The starting design is an antibody Fv that lays its heavy CDR-H3 across the strands of a peptidase YpeB-like protein from Micromonosporaceae, while both chains gather around a neighboring target loop.

Target sequence: MTDAELIAIARARAAELGRTSLSDAEVEVLGPEAEVLLRDPRYARGGGLLVIIETATGTVLRVIPQL

Starting design: VH: EVQLVESGGGLVQPGGSLRLSCAASGFTLSRFIMNWVRQAPGKGLEWVGEILSKSQGGTTHYAESVKGRFTISRDDSKNSLYLQMNSLKTEDTAVYYCAREKTFPFRRERGNRYEMPWGQGTTVTVSS VL: DIVMTQTPLSLSVTPGQPASISCKSSQSLVNDFGNTHLNWVLQKPGQSPQRLIYEVSNRDSGVPDRFSGSGSGTDFTLKISRVEAEDVGVYYCMQSLEELTFGQGTKLEIK

Predicted complex (target, then binder):
Amino acid sequence: MTDAELIAIARARAAELGRTSLSDAEVEVLGPEAEVLLRDPRYARGGGLLVIIETATGTVLRVIPQL
Amino acid sequence: EVQLVESGGGLVQPGGSLRLSCAASGFTLSRFIMNWVRQAPGKGLEWVGEILSKSQGGTTHYAESVKGRFTISRDDSKNSLYLQMNSLKTEDTAVYYCAREKTFPFRRERGNRYEMPWGQGTTVTVSS
Amino acid sequence: DIVMTQTPLSLSVTPGQPASISCKSSQSLVNDFGNTHLNWVLQKPGQSPQRLIYEVSNRDSGVPDRFSGSGSGTDFTLKISRVEAEDVGVYYCMQSLEELTFGQGTKLEIK
């Protein structure tokens, strides 16, 4: 699964939670899981989401707010 | 173990320059907002400036009292933060600390995500 | 800049007695996501600062539960339920909503 596909999955989940301003994304793949960090570039502090995705299925395993 | 170690302090004349270093270990410095904070003798803590994470563009901001004279930078290959101090004044005399601020780390840094490590400080004395 | 104002600036306490420190900010420390960016920092004699509490009331790892934080918006309190000799030092409130600013500090001493 590509970084772009992982980011798209994470953004879709953020949109379900009403978070559509998180335009910055950063990806880290850790074996069977990927972590997608979504941020709003208007804020230096707080307001991000960390989305944990199973790379084999694209299933969102967890969403962790970044404070 | 997460550590920050400042160095480069010393005695300097007014109008002089000095470069402080902050070596980080146990974490990737460029993933965090990093701060310089100083403490004049017998006084409280004063924010000097910050550098945002690499993913935030590495933007710097400074306290008004040092703007135009001090420059913050980092070297990712050395995992180190720097404070270049020019046109030093006697009121810049202080212990200088680097401190890691929170940011948006990945999960593998989750145990450290809310910690704010400080270095042990390096002393700058600006005196004739 | 967000101004942080502490009271008292000095506190002399008998061991085993409670202590309370107040901090007021010049504006709300609550961000657009509902998080309140108020922290407490302790500097023990001869040491570098260390954070005790983040987001009003959360103790950092290793901080004893006799330390508690409370407050909302612009009005915050640090309490020590029973002061011990190792608690001596200067306590600062610090906002991290934007570029950091600190209160003046409260020096805690043992009688």

Numbering runs sequentially along each chain, without an antibody scheme. Binder residues are marked heavy or light, and unmarked residues belong to the target.

Heavy Phe104 and heavy Phe106 lie against the strands around Leu37, and nearby binder arginines pair with Glu28 and Glu33. In the target loop, Arg45 meets two heavy-chain glutamates and Tyr43 rests against light CDR-L1. All structures and binding effects described here come from computation, not from experiment.

## Step 1: CDR-H3

Problem: Heavy Arg113 has no lasting target contact. Is heavy Arg113Tyr worth pursuing for binding?

Solution: Yes, it is predicted to bind better and becomes the working design. The tyrosine only grazes Gln66, while heavy Arg31 switches its salt bridge from Glu28 to Glu26. These contacts do not clearly explain the gain.

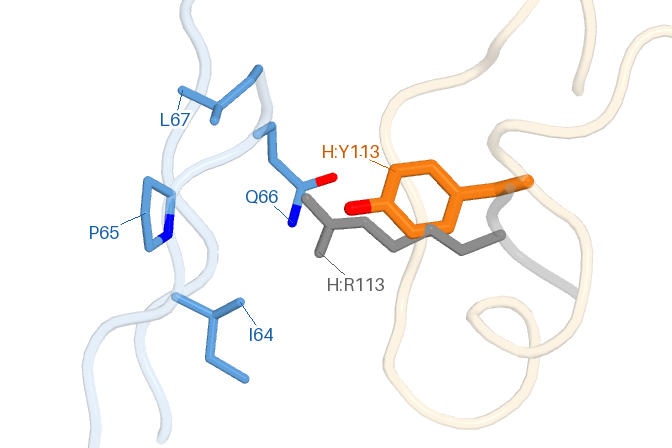
Heavy Arg113Tyr, with the old side chain gray, the new one orange, and target Ile64 through Leu67 blue. Here and below, any dashes link polar atoms that lie close in one sampled model; only those that persist from model to model count as bonds in the text.

## Step 2: CDR-H3

Problem: Heavy Arg107 forms salt bridges with Glu33 and Glu35, contacts Ile52 and Ile64, and lies near Arg62. With heavy Arg107Leu, does the binder hold on any differently?

Solution: Not really, in the prediction, so the arginine stays. Leucine keeps both isoleucine contacts and a backbone hydrogen bond to Glu35. Relief from repulsion by Arg62 may offset the lost salt bridges.

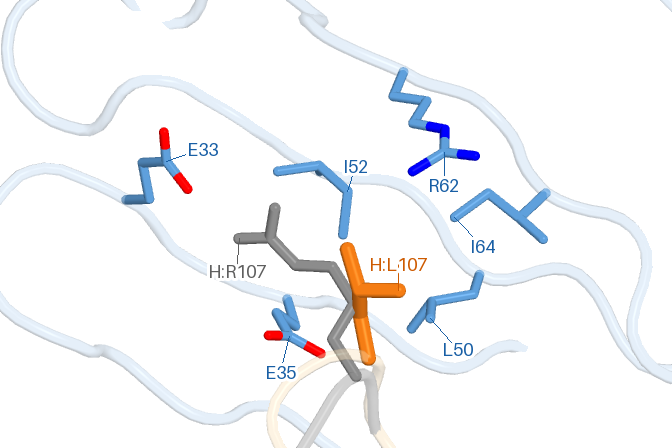
Heavy Arg107Leu with target Glu33, Glu35, Ile52, Arg62 and Ile64.

## Step 3: CDR-H3

Problem: Heavy Arg107 pairs with Glu33 and Glu35, while heavy Tyr113 and heavy Tyr114 brush Gln66 and Leu67, respectively. Does heavy Arg107Leu/Tyr113Trp/Tyr114Asn enhance binding?

Solution: No, predicted binding is about the same, and the set is dropped. Heavy Leu107 keeps only the backbone bond to Glu35, and the other two have no steady partner. New packing of heavy Arg108 with Leu30 and light Asn35 with Leu67 may compensate.

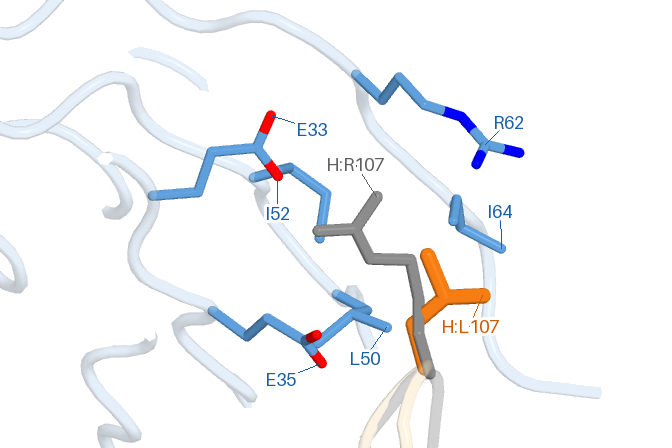
Heavy Arg107Leu beside target Glu33, Glu35, Ile52 and Ile64.

## Step 4: CDR-H1, H3 and L3

Problem: Heavy Ile33 rests on Ala44 and Arg45, heavy Arg110 lies near Arg62, and light Leu97 grazes Arg45. What is the binding verdict on heavy Ile33Leu/Arg110Val with light Leu97Trp?

Solution: Indifferent: no real change is predicted, and none is kept. Heavy Leu33 retains only Arg45, heavy Val110 has no steady contact, and light Trp97 reaches Tyr43. Gains and losses may cancel.

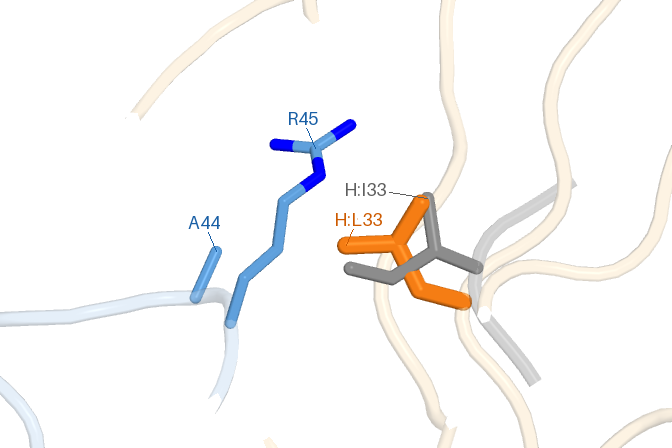
Heavy Ile33Leu with target Ala44 and Arg45.

## Step 5: CDR-H2

Problem: Heavy Gln56 hydrogen-bonds to the backbone of Ala44. Is heavy Gln56Trp worth pursuing?

Solution: No, it is predicted to bind worse, so glutamine stays. Tryptophan covers Arg39, Pro41, Tyr43 and Ala44, but the hydrogen bond disappears, as does one from the heavy Ser55 backbone to Arg39. Broader packing apparently cannot replace these bonds.

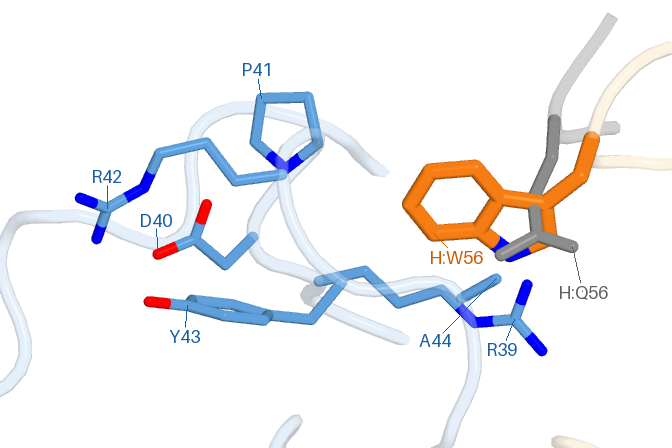
Heavy Gln56Trp with target Arg39 through Ala44.

## Step 6: CDR-H1, H3 and L1

Problem: Heavy Ile33 contacts Ala44 and Arg45, heavy Arg110 is near Arg62, and light Asn35 skims Gly47 and Leu67. Does heavy Ile33Val/Arg110Lys with light Asn35His change the binder's hold?

Solution: Yes, the predicted hold is far weaker, and the set is dropped. The complex cannot be modelled reliably, so no contact or single substitution can be blamed.

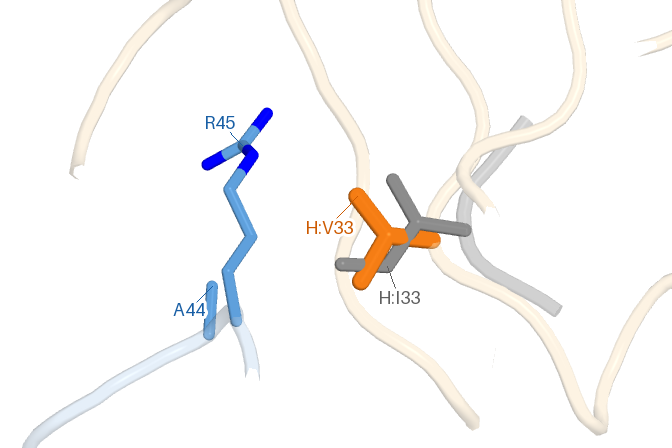
Heavy Ile33Val with target Ala44 and Arg45.

## Step 7: CDR-H3

Problem: Heavy Pro105 lies against Gln66. Does heavy Pro105Val enhance binding?

Solution: Yes, it enhances predicted binding and joins the working design. The valine backbone hydrogen-bonds to Gln66. Proline has no backbone NH to donate, so the benefit may come from the main chain more than the side chain.

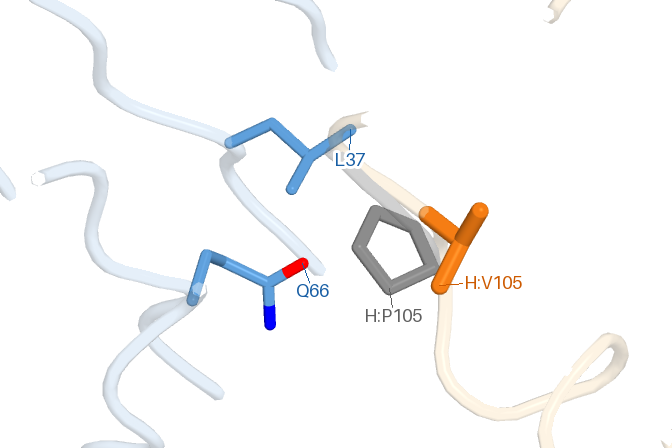
Heavy Pro105Val with target Leu37 and Gln66.

## Step 8: CDR-H3

Problem: Heavy Glu101 lies against Arg45 and forms a salt bridge with it. What is the verdict on heavy Glu101Leu?

Solution: Unfavorable: predicted binding is weaker, and glutamate stays. Leucine makes only glancing contact with Arg45, whose charge is probably less well balanced without the carboxylate.

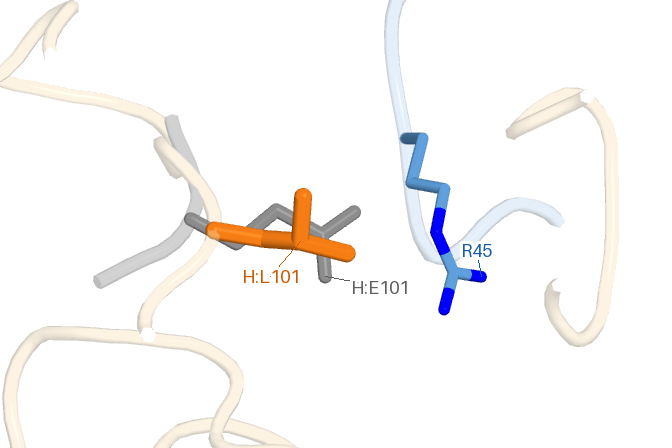
Heavy Glu101Leu with target Arg45.

## Step 9: CDR-H3, L1 and L3

Problem: Heavy Tyr113 skims Pro65 through Leu67, light Phe33 contacts Arg19, Asp40, Tyr43 and Gly47, and light Leu97 grazes Arg45. Is heavy Tyr113Arg with light Phe33Tyr/Leu97Phe worth pursuing?

Solution: Yes, it is predicted to bind better, and all three carry forward, undoing step 1. Light Tyr33 adds Leu22 packing and a hydrogen bond to Asp40, while its loop neighbors gain contacts with Tyr43 and Gly47. Heavy Arg113 has no steady partner, and light Phe97 only brushes Arg45. The new hydroxyl plausibly contributes, but no substitution is isolated.

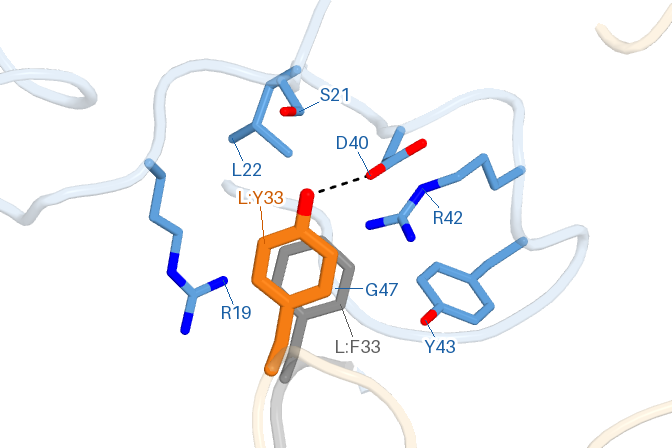
Light Phe33Tyr with target Arg19, Leu22, Asp40, Tyr43 and Gly47.

## Step 10: CDR-H2, L1 and L3

Problem: Heavy Leu52 rests on Ala44, light Asn31 on Tyr43, and light Ser96 grazes Arg45. Does heavy Leu52Tyr with light Asn31Ala/Ser96Glu alter the hold?

Solution: Yes, the modelled hold weakens, and the set is dropped. Heavy Tyr52 and light Glu96 keep their predecessors' contacts, but light Ala31 scarcely reaches Tyr43. Light Asp32 loses its backbone bond to Tyr43, and light Tyr33 loses Arg19 and Leu22. A loosened CDR-L1 may outweigh new CDR-H3 contacts, though the responsible substitution is unknown.

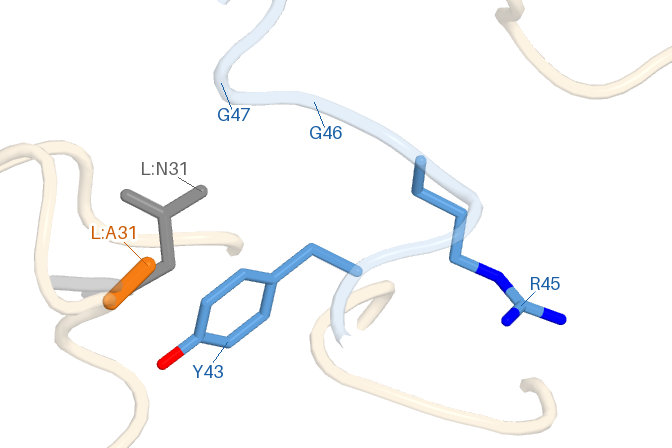
Light Asn31Ala with target Tyr43, Arg45, Gly46 and Gly47.

## Step 11: CDR-H3

Problem: Heavy Arg110 now just reaches Ile64. Does heavy Arg110Thr enhance binding?

Solution: No, computed binding is essentially unaltered, so arginine stays. Threonine makes no steady contact, suggesting that the arginine's faint touch contributes little.

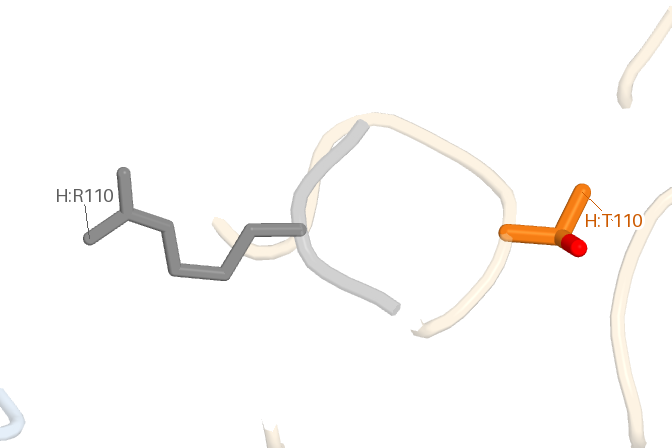
Heavy Arg110Thr, with the old binder overlaid on the new pose and no target residue close enough to draw.

## Step 12: CDR-L1

Problem: Light Tyr33 nestles among Arg19, Leu22, Asp40, Tyr43 and Gly47, hydrogen-bonding to Asp40. What is the verdict on light Tyr33Thr?

Solution: Unfavorable: predicted binding is far weaker, so tyrosine stays. Threonine keeps only Arg19 and Gly47, and neighboring hydrogen bonds to Tyr43 and Gly47 vanish. It seems too short to fill the site.

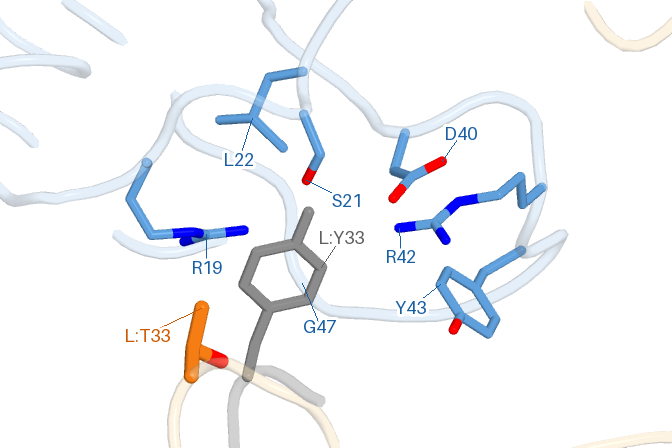
Light Tyr33Thr with target Arg19, Leu22, Asp40, Tyr43 and Gly47.

## Step 13: CDR-H3

Problem: Heavy Arg110 still only brushes Ile64. Is heavy Arg110Leu worth pursuing?

Solution: Yes, it is predicted to bind better and enters the working design. Leucine settles against Ile64. Elsewhere, heavy Arg113 bonds to the Pro65 backbone, heavy Tyr114 meets Leu67, and light Phe97 meets Tyr43. Since threonine also removes the charge, without benefit, leucine's longer hydrophobic reach is the likelier explanation.

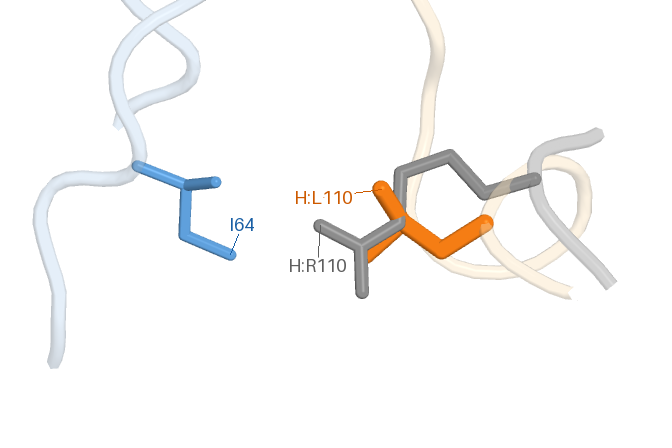
Heavy Arg110Leu with target Ile64.

## Step 14: CDR-H1

Problem: Heavy Ile33 contacts Ala44 and Arg45. With heavy Ile33Leu alone, does the binder hold on differently?

Solution: Not really; the predicted hold is similar, and isoleucine stays. Leucine loses Ala44 but keeps Arg45, which apparently suits either isomer.

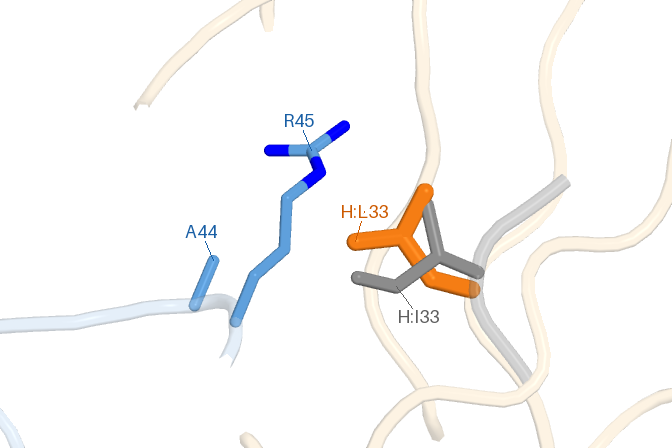
Heavy Ile33Leu beside target Ala44 and Arg45.

## Step 15: CDR-H3

Problem: Heavy Tyr114 leans on Leu67. Does heavy Tyr114Trp enhance binding?

Solution: No, predicted binding hardly changes, and tyrosine stays. Tryptophan makes no steady contact, so this packing at the end of the target chain seems dispensable.

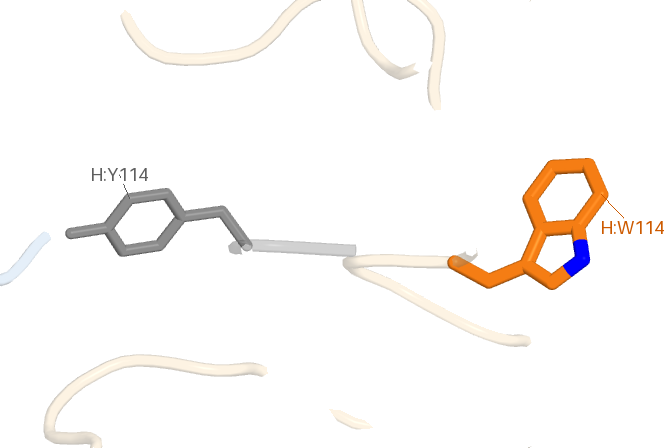
Heavy Tyr114Trp, with the old binder overlaid on the new pose and no target residue near enough to show.

## Step 16: CDR-H2

Problem: Heavy Glu50 forms a salt bridge with Arg45. What is the verdict on heavy Glu50Tyr?

Solution: Indifferent: no real change is computed, and glutamate stays. Tyrosine only skims Ala44 and Arg45, but the backbones of light Ser96 and light Glu99 gain hydrogen bonds to Arg45, perhaps making up for the bridge.

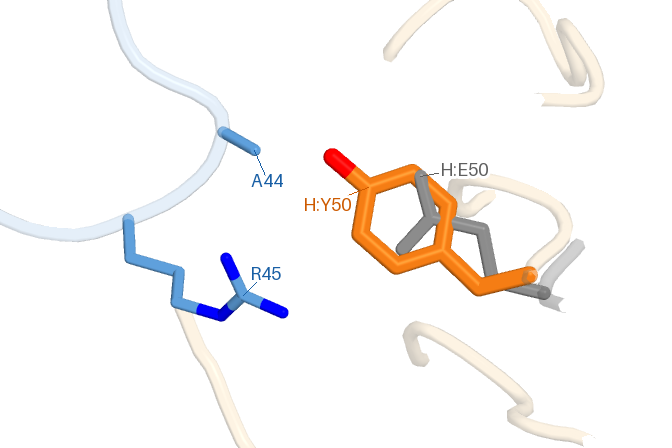
Heavy Glu50Tyr with target Ala44 and Arg45.

## Step 17: CDR-L1

Problem: Light Tyr33 bonds to Asp40 and contacts Arg19, Leu22, Tyr43 and Gly47. Is light Tyr33Val worth pursuing?

Solution: No, it is predicted to bind far worse and is dropped. Like threonine, valine keeps only Arg19 and Gly47, and light Asp32 loses its salt bridge with Arg42. Polar or not, a small branched side chain seems unable to replace the ring.

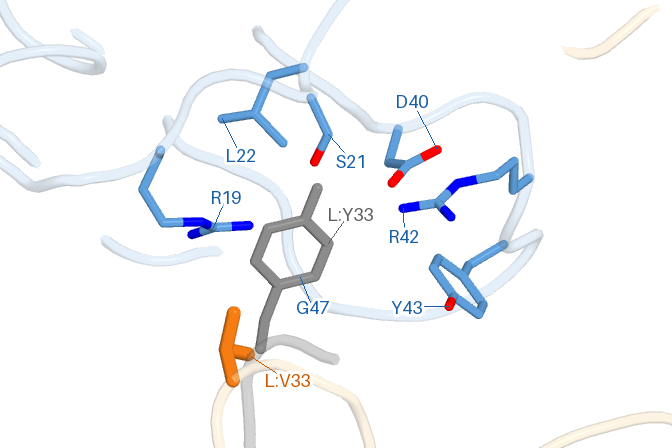
Light Tyr33Val with target Arg19, Leu22, Asp40, Arg42, Tyr43 and Gly47.

## Step 18: CDR-H2, H3 and L3

Problem: Heavy Ser55 hydrogen-bonds to Glu26 and Arg39, heavy Tyr114 rests on Leu67, and the light Glu98 backbone bonds to Arg45. Does heavy Ser55Tyr/Tyr114Phe with light Glu98Asp change the hold?

Solution: Yes, the predicted hold weakens, and none is kept. Heavy Tyr55 lies against Glu26 but hydrogen-bonds only through its backbone, to Arg39. Heavy Phe114 retains Leu67, and light Asp98 merely grazes Arg45. Lost hydrogen bonds are a likely cause, though the substitutions cannot be separated.

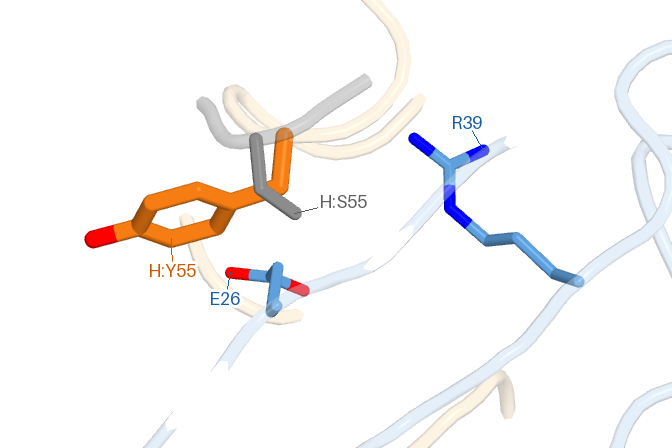
Heavy Ser55Tyr with target Glu26 and Arg39.

## What the predictions favor

The best design is the working design from step 13, carrying heavy Pro105Val/Arg110Leu and light Phe33Tyr/Leu97Phe. It is predicted to bind far better than the start, with a confidently modelled interface.

Final design: VH: EVQLVESGGGLVQPGGSLRLSCAASGFTLSRFIMNWVRQAPGKGLEWVGEILSKSQGGTTHYAESVKGRFTISRDDSKNSLYLQMNSLKTEDTAVYYCAREKTFVFRRELGNRYEMPWGQGTTVTVSS VL: DIVMTQTPLSLSVTPGQPASISCKSSQSLVNDYGNTHLNWVLQKPGQSPQRLIYEVSNRDSGVPDRFSGSGSGTDFTLKISRVEAEDVGVYYCMQSFEELTFGQGTKLEIK

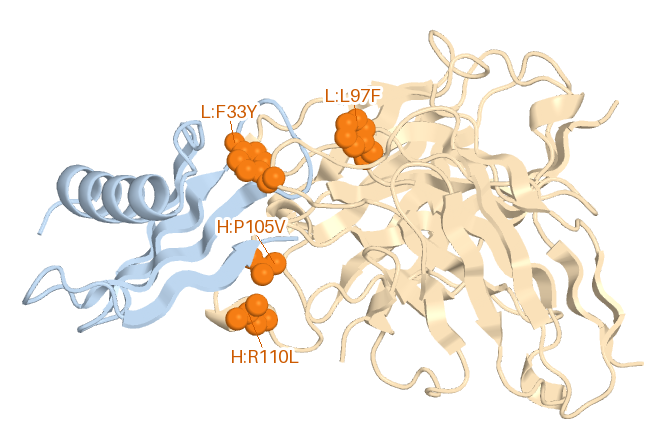
The final complex, with the target pale blue, the binder pale orange, and side chains that differ from the start as orange spheres.

Along the target's strands, the predictions favor a backbone able to bond to Gln66 at heavy position 105 and a hydrophobic side chain that reaches Ile64 at heavy position 110. Heavy Phe104 and heavy Phe106 pack broadly, though neither is varied. Heavy positions 107 and 114 tolerate change.

Around the target loop, they favor tyrosine at light position 33, reaching Leu22 and Asp40, and glutamate at heavy position 101, paired with Arg45. The second salt bridge, from heavy Glu50, appears replaceable. Hydrogen-bonding side chains suit heavy position 56 and, less certainly, heavy position 55. The changes to avoid are a small residue at light position 33, loss of the charge at heavy position 101, and bulky aromatics that displace the hydrogen bonds of heavy Ser55 and heavy Gln56.